# Reading a Nanobody Interface on a DUF4258 Protein

The target is a DUF4258 domain-containing protein from Candidatus Diapherotrites. Its binding site combines the exposed face of a helix with neighboring strands.

Target sequence: MQTVCWTAHAQLRFAEKAAKYGINYGDIEMEVVRQKVRLREPGKDKFKTIFKVLNCFLTVVKVERKNLVHVLTLWESNENEVNKWRKTVK

Starting binder, a 122-residue nanobody (VHH): QVQLVESGGGLVQAGGSLRLSCAASGRPISNYYLGWFRQAPGKERDIVAAIGGSGSGTYYADSVKGRFTISRDNAKNTVYLQMNSLKPEDTAVYYCNADKYEGNSLDYEDSWGQGTQVTVSS

Folding the sequences together gives this model.
């Protein structure tokens, strides 16, 4: 079981999405650990995950450690990211 | 660059109220996403409340919903946190943050105040 930690910037990005869509931390943390779509990003141990929560798609950028995931930021997924999700998950 | 200075902290009895202010200078806050964070000794800094630009919504952590209210006055370039029904567990240093972020990237600019202490006695 991995612990999910959030940078201050990521917490603000979460707050924005929570205000807009009613998403909570648990919804995102479950998908970040599940990570059905996981893409390597430039940088050490840095990954993107793409997932659907409620009625929107979110992209999270994170750094992975042994028992820890550190969320750096998140945004509403663009069309290319949604398409990667559709090709992988469906 | 925006500079932020918090004020309004202090010692208050449980059940009491305080109003924190965050005065900004250097740039208008109207286009920033603004937040109040708090940090208790030995704990990480956690978001308490946030408010977006014009027409954006507000966010409150579950632990403060119904008790705290964030607001902004763009004409005074100031952000406020009204804290009512204060509890000992609200004791922390409170920080104001302004975050300017215009894209899907890891690049952003933010600014922090130096913090103001809030102590709630039982």
């Amino acid at each position: 079981m991995q612990t999910v930690c959030w940078t201050a910037h990521a917490q603000l990005r979460f707050a924005e999405k929570a205000a807009k869509y009613g998403i909570n931390y648990g919804d995102i943390e479950m998908e970040v650990v599940r990570q059905k779509v996981r893409l390597r990003e430039p940088g050490k141990d840095k990954f993107k995950t793409i997932f659907k929560v409620l009625n929107c798609f979110l992209t999270v950028v994170k750094v992975e450690r042994k028992n820890l995931v550190h969320v750096l930021t998140l945004w509403e997924s663009n069309e290319n990211e949604v398409n990667k999700w559709r090709k992988t998950v469906k | 660059q925006v500079q932020l200075v918090e004020s309004g902290g202090g010692l208050v009895q449980a059940g009491g109220s305080l109003r924190l202010s965050c005065a900004a200078s250097g740039r208008p806050i109207s286009n920033y996403y603004l937040g109040w964070f708090r940090q208790a000794p030995g704990k990480e800094r956690d978001i308490v409340a946030a408010i977006g630009g014009s027409g954006s919504g507000t966010y409150y952590a579950d632990s403060v919903k119904g008790r705290f209210t964030i607001s902004r006055d763009n004409a005074k370039n100031t952000v406020y946190l009204q804290m009512n029904s204060l509890k000992p567990e609200d004791t922390a240093v409170y920080y104001c943050n302004a975050d300017k972020y215009e894209g899907n990237s890891l690049d952003y600019e933010d600014s922090w105040g130096q913090g103001t202490q809030v102590t709630v006695s039982s």

All structures and binding outcomes here are computed predictions, and none comes from an experiment. Residues are numbered sequentially along each chain, without an antibody numbering scheme.

At the start, binder framework residues F37, R45, I47 and W112 meet the target helix around A8, Q11 and L12. Among the binder's variable loops, CDR1 and CDR2 lie farther along that helix, while CDR3 stretches from target H9 to the strands. Each variant is made from the best design so far, called the incumbent, and compared with it.

## The helix and neighboring strands

Is the D99H variant predicted to improve on the starting design? Yes, it is a predicted improvement. In CDR3, D99 hydrogen-bonds to target H9 and rests against L12. Histidine keeps both interactions and adds ring packing against H9, which may explain the gain. Elsewhere, binder Y101 gains a hydrogen bond to target E16, and binder L106 leaves target V61. This variant becomes the incumbent.

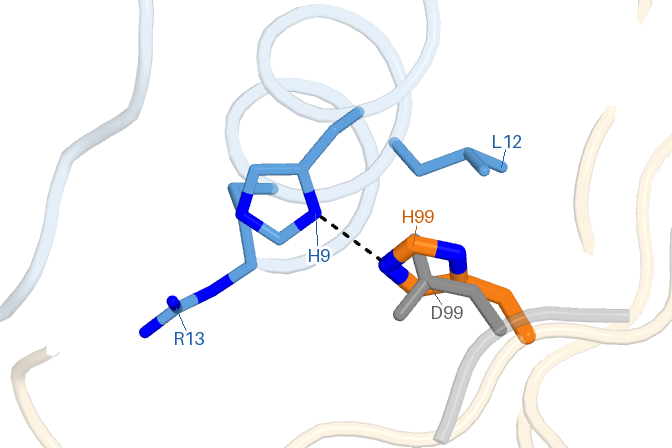
D99H is shown near target H9, L12 and R13, with the old side chain gray, the new one orange and target residues blue. Each close-up shows one of several predicted models, with close polar atoms joined by dashes; the text follows the consensus of the predictions, so the two can differ.

What is the call on Y59I/N104Y: keep, cut or indifferent? Cut, because predicted binding is far worse. In the incumbent, CDR2's Y59 covers target F14, A15 and A18, and CDR3's N104 lies against target W75. The variant cannot be placed reliably on the target, so its contacts are unknown and neither mutation can be singled out.

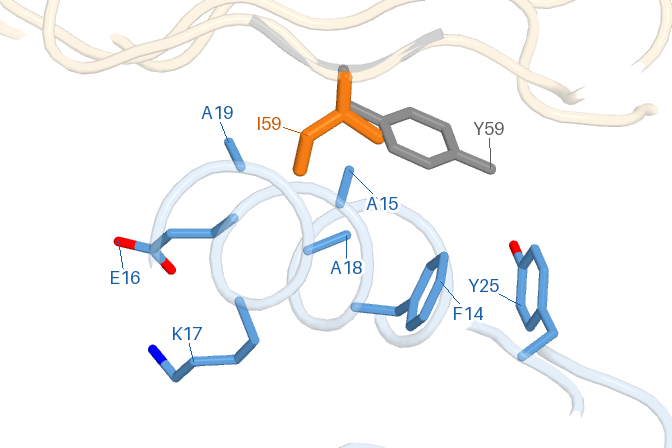
Y59I is overlaid on the earlier design's pose, near target F14, A15 and A18.

What should G103E/L106E do to target engagement? It is predicted to strengthen it. Both mutations put acids in CDR3 near basic target residues. Where G103 only grazes target R13, glutamate forms salt bridges with R13 and K17, lies against W75 and hydrogen-bonds to the E76 backbone. At binder position 106, leucine's contacts with target L72 and T73 give way to a K46 salt bridge and packing against V61, T73 and W75.

Binder N104 and S105 also gain hydrogen bonds. Together these gains appear to outweigh the repulsion from nearby target E16 and E41. Both mutations join the incumbent.

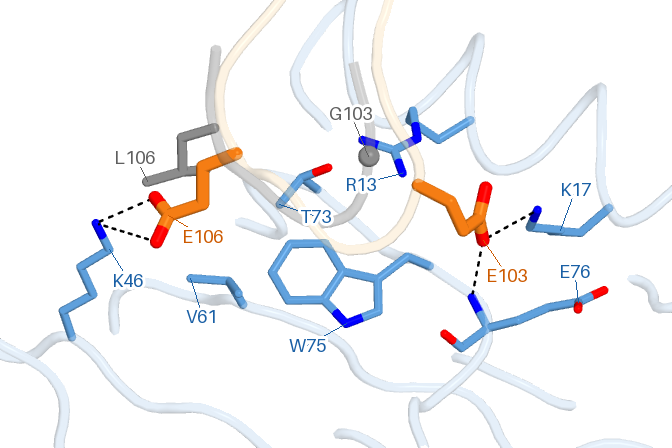
G103E and L106E are shown with target R13, K17, K46, V61, T73, W75 and E76.

How does binding shift, if at all, with G52F/N104G? The prediction shifts upward. In CDR2, G52 makes no stable contact, whereas phenylalanine spreads over target L12, A15, E16 and A19, a largely nonpolar patch suited to a ring. In CDR3, N104G gives up packing against target W75 and a hydrogen bond to the E76 backbone, while the backbone of binder E102 gains a bond to target R13. The new ring, a more flexible loop or both could be responsible. The pair is carried forward.

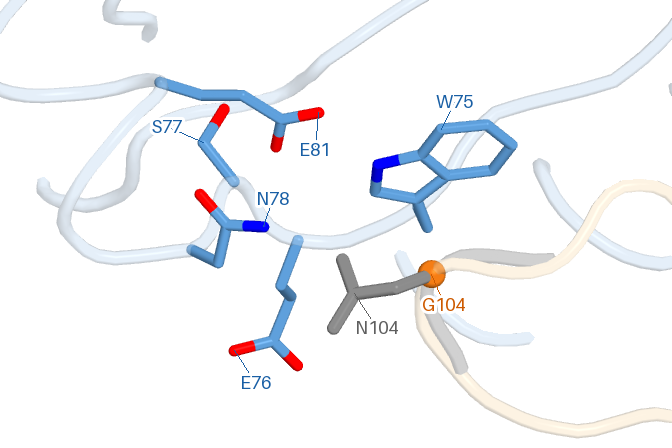
N104G is shown beside target W75, E76, S77, N78 and E81.

## CDR2 and CDR3 along the helix

Is there reason to worry about Y59I/G104L? Yes, binding is predicted to worsen greatly. The variant removes the ring over target F14, A15 and A18 and adds bulk where glycine only skims target R13 and W75. No dependable bound structure emerges to show which matters more, and the incumbent stays.

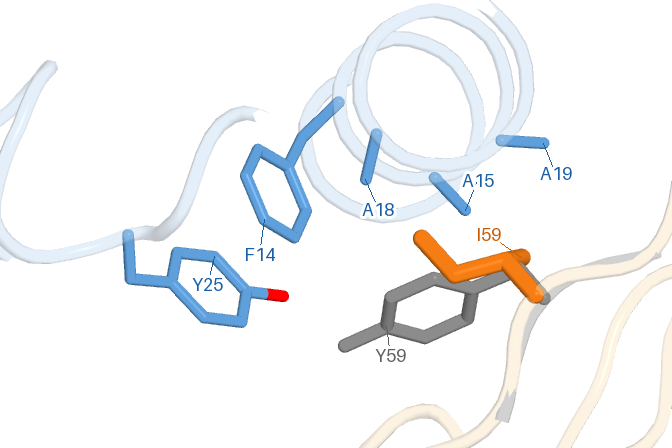
Y59I is superimposed on the earlier design's pose, with target F14, A15, A18, A19 and Y25.

Would Y59A/Y101H hurt the binder's grip? Yes, it is expected to weaken it greatly. Alanine at 59 keeps target A15 but cannot reach F14 or A18. In CDR3, histidine at 101 still meets target H9 and R13 but loses tyrosine's packing and hydrogen bond with E16. Binder F52 also slips off target L12 and A19. Reduced coverage of the helix is a likely cause, and the variant is dropped.

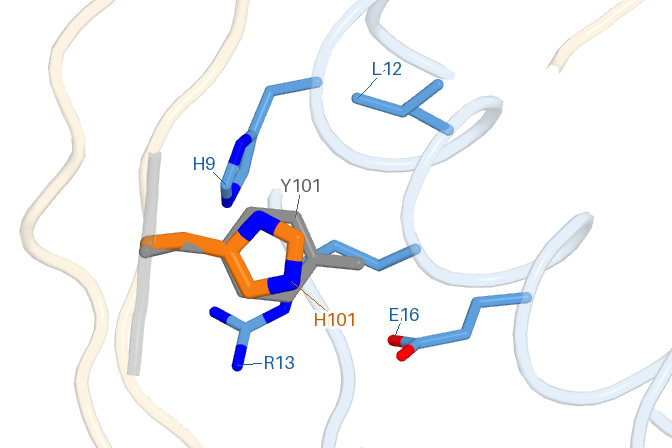
Y101H is shown with target H9, L12, R13 and E16.

Is Y59I/S105Y predicted to improve on the incumbent? No, the prediction is a large step backward. Of tyrosine's three target partners, isoleucine at 59 retains only A15, suggesting that hydrophobicity cannot replace the ring's reach. In CDR3, S105Y loses a backbone hydrogen bond to target R13 and finds no lasting contact in exchange. Either loss could matter, and neither mutation is kept.

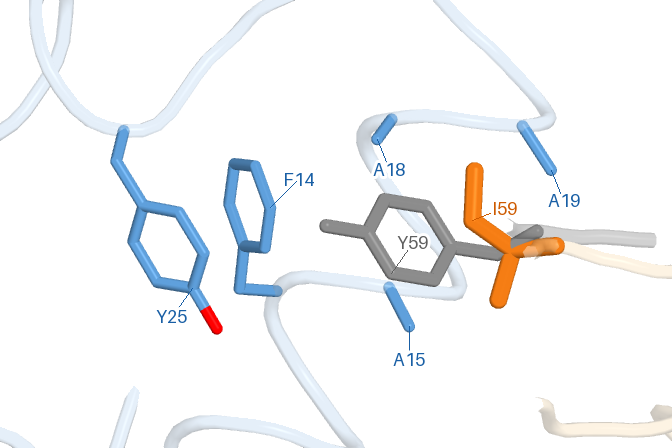
Y59I is shown beside target F14, A15, A18, A19 and Y25.

## CDR3 beside target R13 and W75

Is S105T one to keep, cut or regard with indifference? Indifference fits, as predicted binding is flat. Both serine and threonine bond to target R13 through the binder's backbone, which the added methyl group apparently leaves undisturbed. The incumbent retains serine.

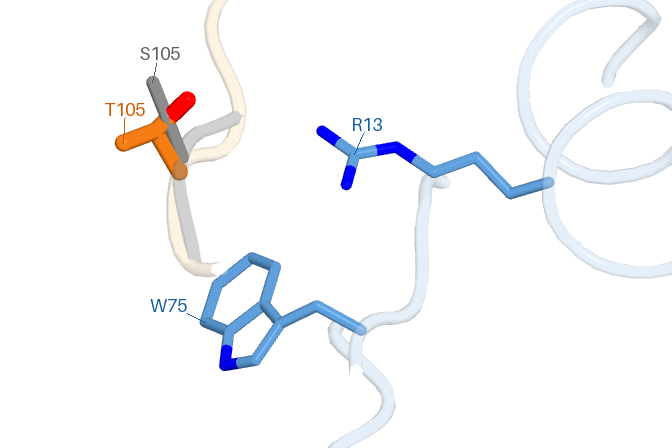
S105T is shown with target R13 and W75.

What consequence should S105V have for engagement? Essentially no change is predicted. Valine has no hydroxyl yet preserves the backbone bond to target R13, so serine's hydroxyl seems dispensable. Binder Y33 loses its hydrogen bond to target E16, and binder E106 moves away from target E41 and V61, without evident net cost. Serine again stays.

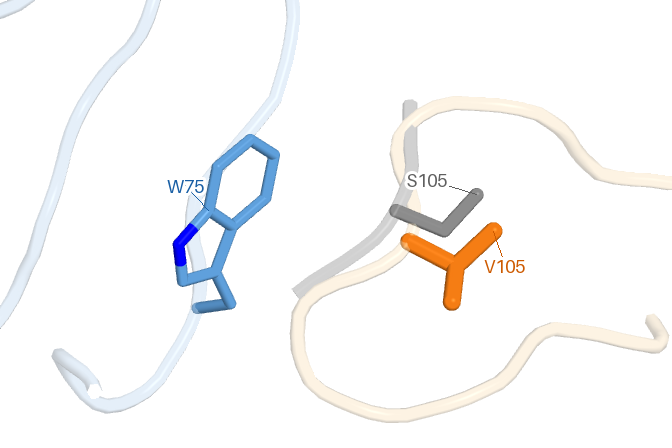
S105V is shown near target W75.

Which way, if any, does binding move with E103K/G104I? It moves sharply downward in the prediction. The incumbent's E103 pairs with target K17, lies against W75 and E76, and bonds to the E76 backbone. Lysine holds none of these contacts, plausibly because target K17 and R13 repel it. Isoleucine at 104 also finds no stable partner and may restrict a bend that glycine allows. The effects cannot be separated, and both mutations are discarded.

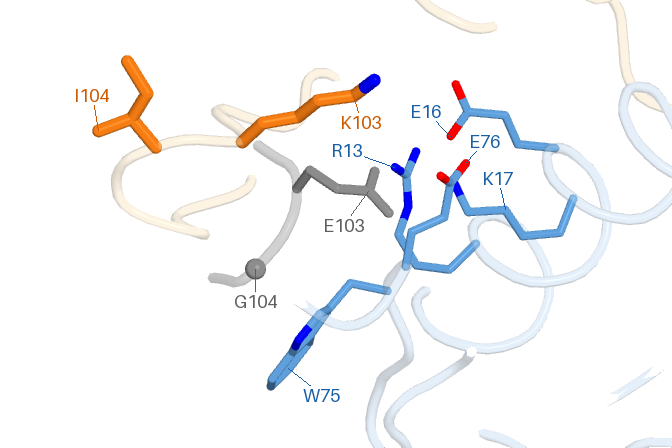
E103K and G104I are shown with target R13, E16, K17, W75 and E76.

## The helix from target H9 to A19

Should Y59I/Y108L raise concern about binding? Yes, the computed outcome is far worse. Two binder rings are removed: Y59 over target F14, A15 and A18, and CDR3's Y108 against target H9. The variant's placement is too uncertain to say what the branched replacements touch. The incumbent stands.

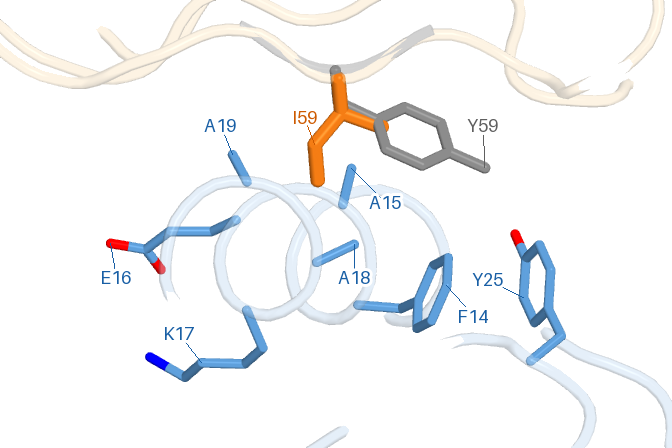
Y59I is laid over the earlier design's pose, beside target F14 through A19 and Y25.

Would F52R/Y108H loosen the binder's hold? Yes, modelled binding is weaker. Arginine at 52 makes a salt bridge with target E16 but surrenders phenylalanine's packing across L12, A15, E16 and A19. Histidine at 108 stays against target H9 and adds a hydrogen bond to it. The new polar interactions apparently do not repay the losses, which include binder Y33's hydrogen bond to target E16. The variant is set aside.

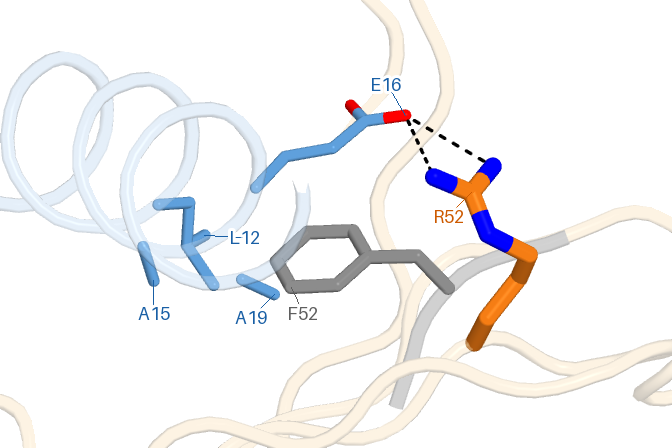
F52R is shown with target L12, A15, E16 and A19.

Does Y101M/Y108S promise an advance over the incumbent? No, it is a large predicted setback. Methionine at 101 still touches target R13 and E16 but loses H9 and the hydrogen bond to E16. Serine at 108 trades packing against target H9 for a hydrogen bond. Stripping two rings from around H9 may be the problem, though binder E103 also loses packing against target W75 and E76. Both tyrosines stay.

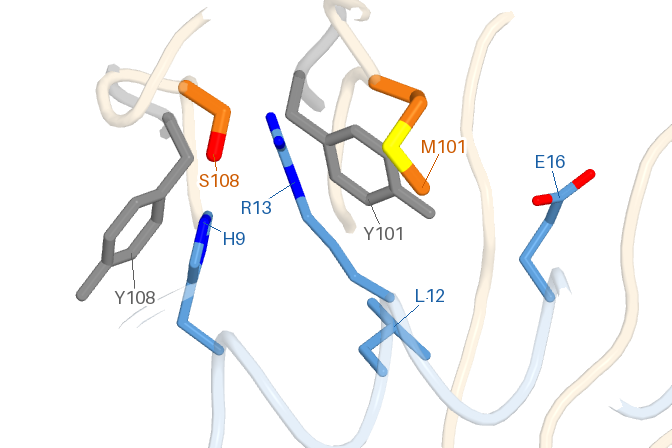
Y101M and Y108S are shown with target H9, L12, R13 and E16.

Keep, cut or indifferent for F52R/Y101G? Cut, since predicted binding worsens. Here arginine at 52 has no settled contact, and glycine at 101 merely brushes target R13, where tyrosine spans H9, R13 and E16. Binder Y33 picks up contacts with target A15 and the E16 backbone, but these seem too little to replace the two rings.

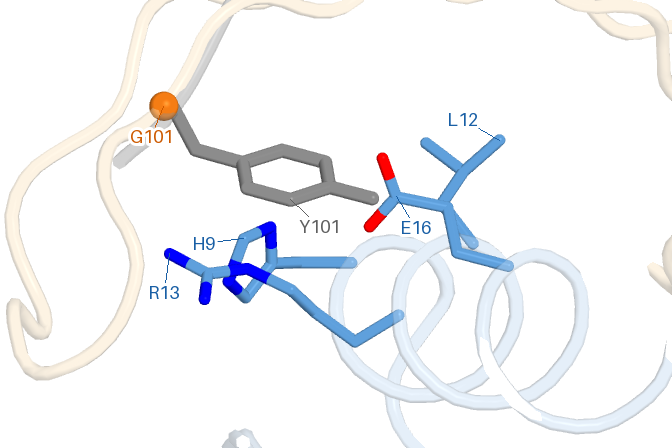
Y101G is shown beside target H9, L12, R13 and E16.

## Across the strands and helix

What is the forecast for engagement with H99D/E106G? It is predicted to stay about the same. Restoring aspartate at 99 keeps the hydrogen bond to target H9 and contact with L12, but removes packing against H9. Glycine at 106 loses the salt bridge to target K46 and most strand contact, while relieving repulsion from E41. The contacts do not readily explain the tie, especially given the earlier gain from D99H alone. The incumbent keeps H99 and E106.

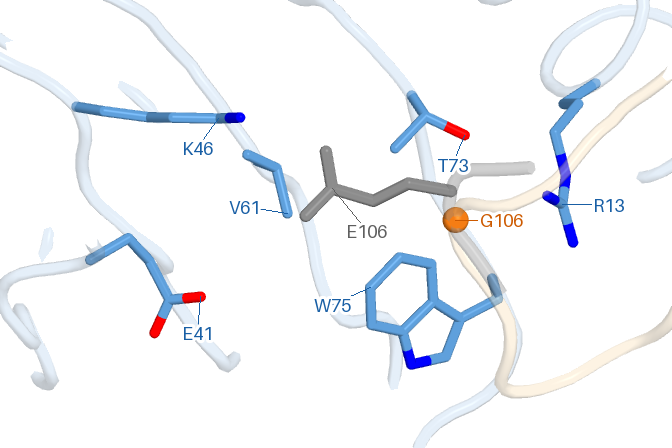
E106G is shown with target R13, E41, K46, V61, T73 and W75.

Does binding shift with T58F? It shows no appreciable predicted shift. This CDR2 position only grazes target A19 with either side chain, so the larger ring seems to have little to bury. Binder F52 loses its own contact with A19 without a clear penalty. The mutation is not adopted.

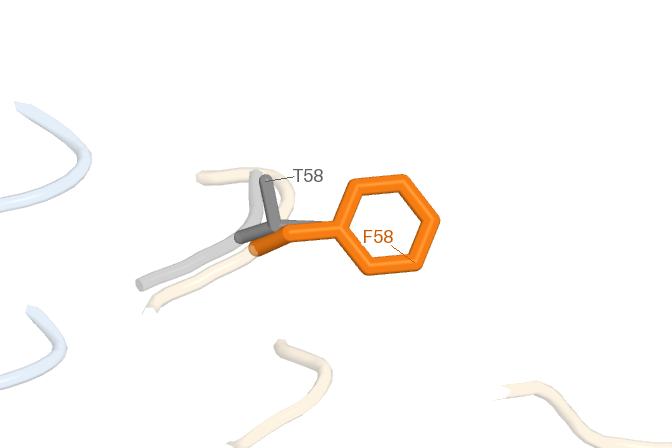
T58F is shown with no target residue close enough to be drawn.

Might Y33D/E102K wreck binding? No, the prediction leaves it about level. In CDR1, Y33 packs and hydrogen-bonds with target E16, whereas aspartate forms a salt bridge with target R13. In CDR3, E102K loses its backbone bond to R13. Binder Y101 also lets go of target E16, while binder S56 gains a hydrogen bond to it. These exchanges may roughly cancel, and the incumbent is unchanged.

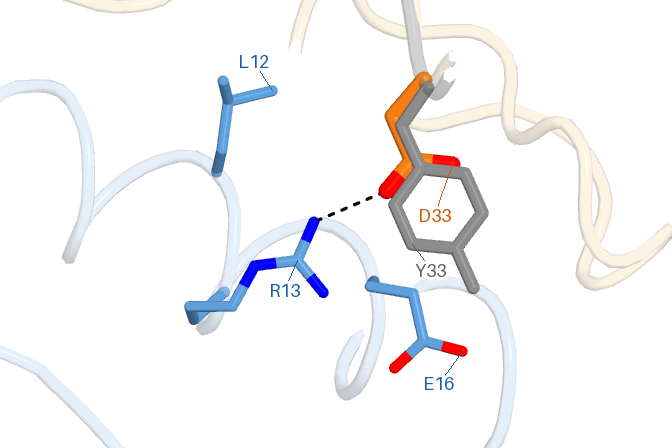
Y33D is shown with target L12, R13 and E16.

Would F52Y/G104I weaken the binder's grip? Yes, the predicted loss is large. Tyrosine at 52 keeps target E16 and A19 but leaves L12 and A15, perhaps because its hydroxyl suits that nonpolar patch poorly. Isoleucine at 104 replaces glycine's glancing contacts with nothing stable. Nearby, binder Y101 loses target E16 and binder E102 loses target R13, suggesting a disturbed loop. Either mutation could be responsible, and neither is retained.

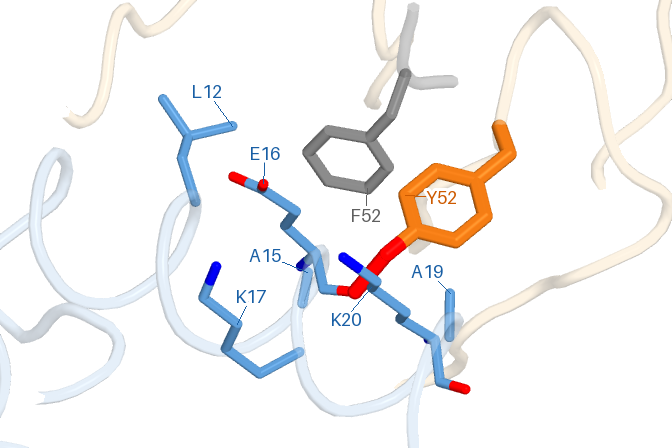
F52Y is shown with target L12, A15, E16, K17, A19 and K20.

Is F52R/S105D expected to beat the incumbent? No, its predicted binding falls far behind. Arginine at 52 scarcely reaches target A19 and abandons the rest of phenylalanine's patch. Aspartate at 105 keeps the backbone bond to target R13, but other CDR3 residues lose packing against target H9, W75 and T73. The missing ring plausibly contributes, although the added charge at 105 may too. The variant is dropped.

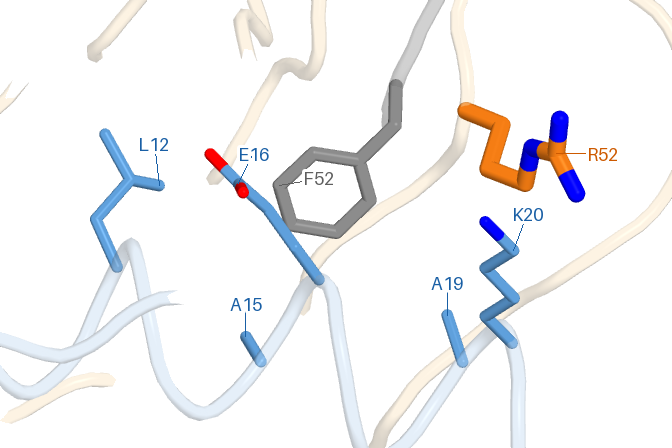
F52R is shown beside target L12, A15, E16, A19 and K20.

## The whole interface

The best design overall is G52F/D99H/G103E/N104G/L106E. It is predicted to bind far better than the starting nanobody, and its interface is modelled with confidence.

Final sequence: QVQLVESGGGLVQAGGSLRLSCAASGRPISNYYLGWFRQAPGKERDIVAAIFGSGSGTYYADSVKGRFTISRDNAKNTVYLQMNSLKPEDTAVYYCNAHKYEEGSEDYEDSWGQGTQVTVSS

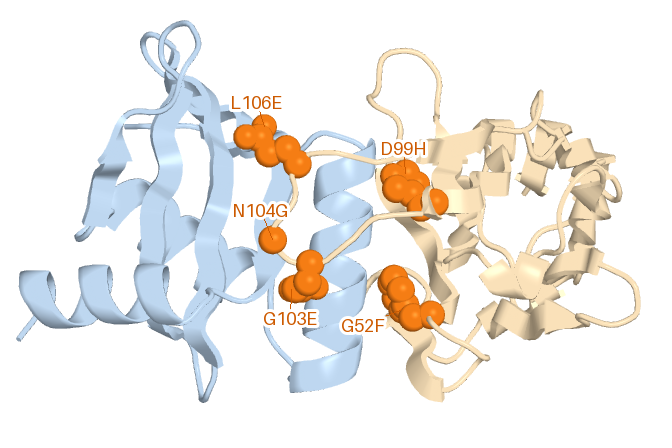
The final complex is shown with the target pale blue, the binder pale orange and side chains that differ from the start as orange spheres.

The predictions favor a binder that covers the target helix with rings. Binder F52 lies over target L12, A15, E16 and A19, and binder Y59 over F14, A15 and A18. Binder H99, Y101 and Y108 gather around target H9, while the framework, never mutated here, holds A8, Q11 and L12. Every variant that replaces F52, Y59, Y101 or Y108 fares worse, though each carries two mutations, so individual contributions remain inferred. Only D99H shows a gain on its own.

In CDR3, the predictions favor glutamate at 103 facing target K17, with glycine beside it at 104. Binder E106 suits target K46 but appears dispensable in the variant that also restores D99. Binder position 105 works through its backbone and accepts serine, threonine or valine, and T58F and Y33D/E102K are also tolerated.

The changes to avoid, on these predictions, are shrinking the rings that cover the helix, trading the nonpolar packing at binder position 52 for a charge, reversing the charge at 103 and placing a bulky side chain at 104.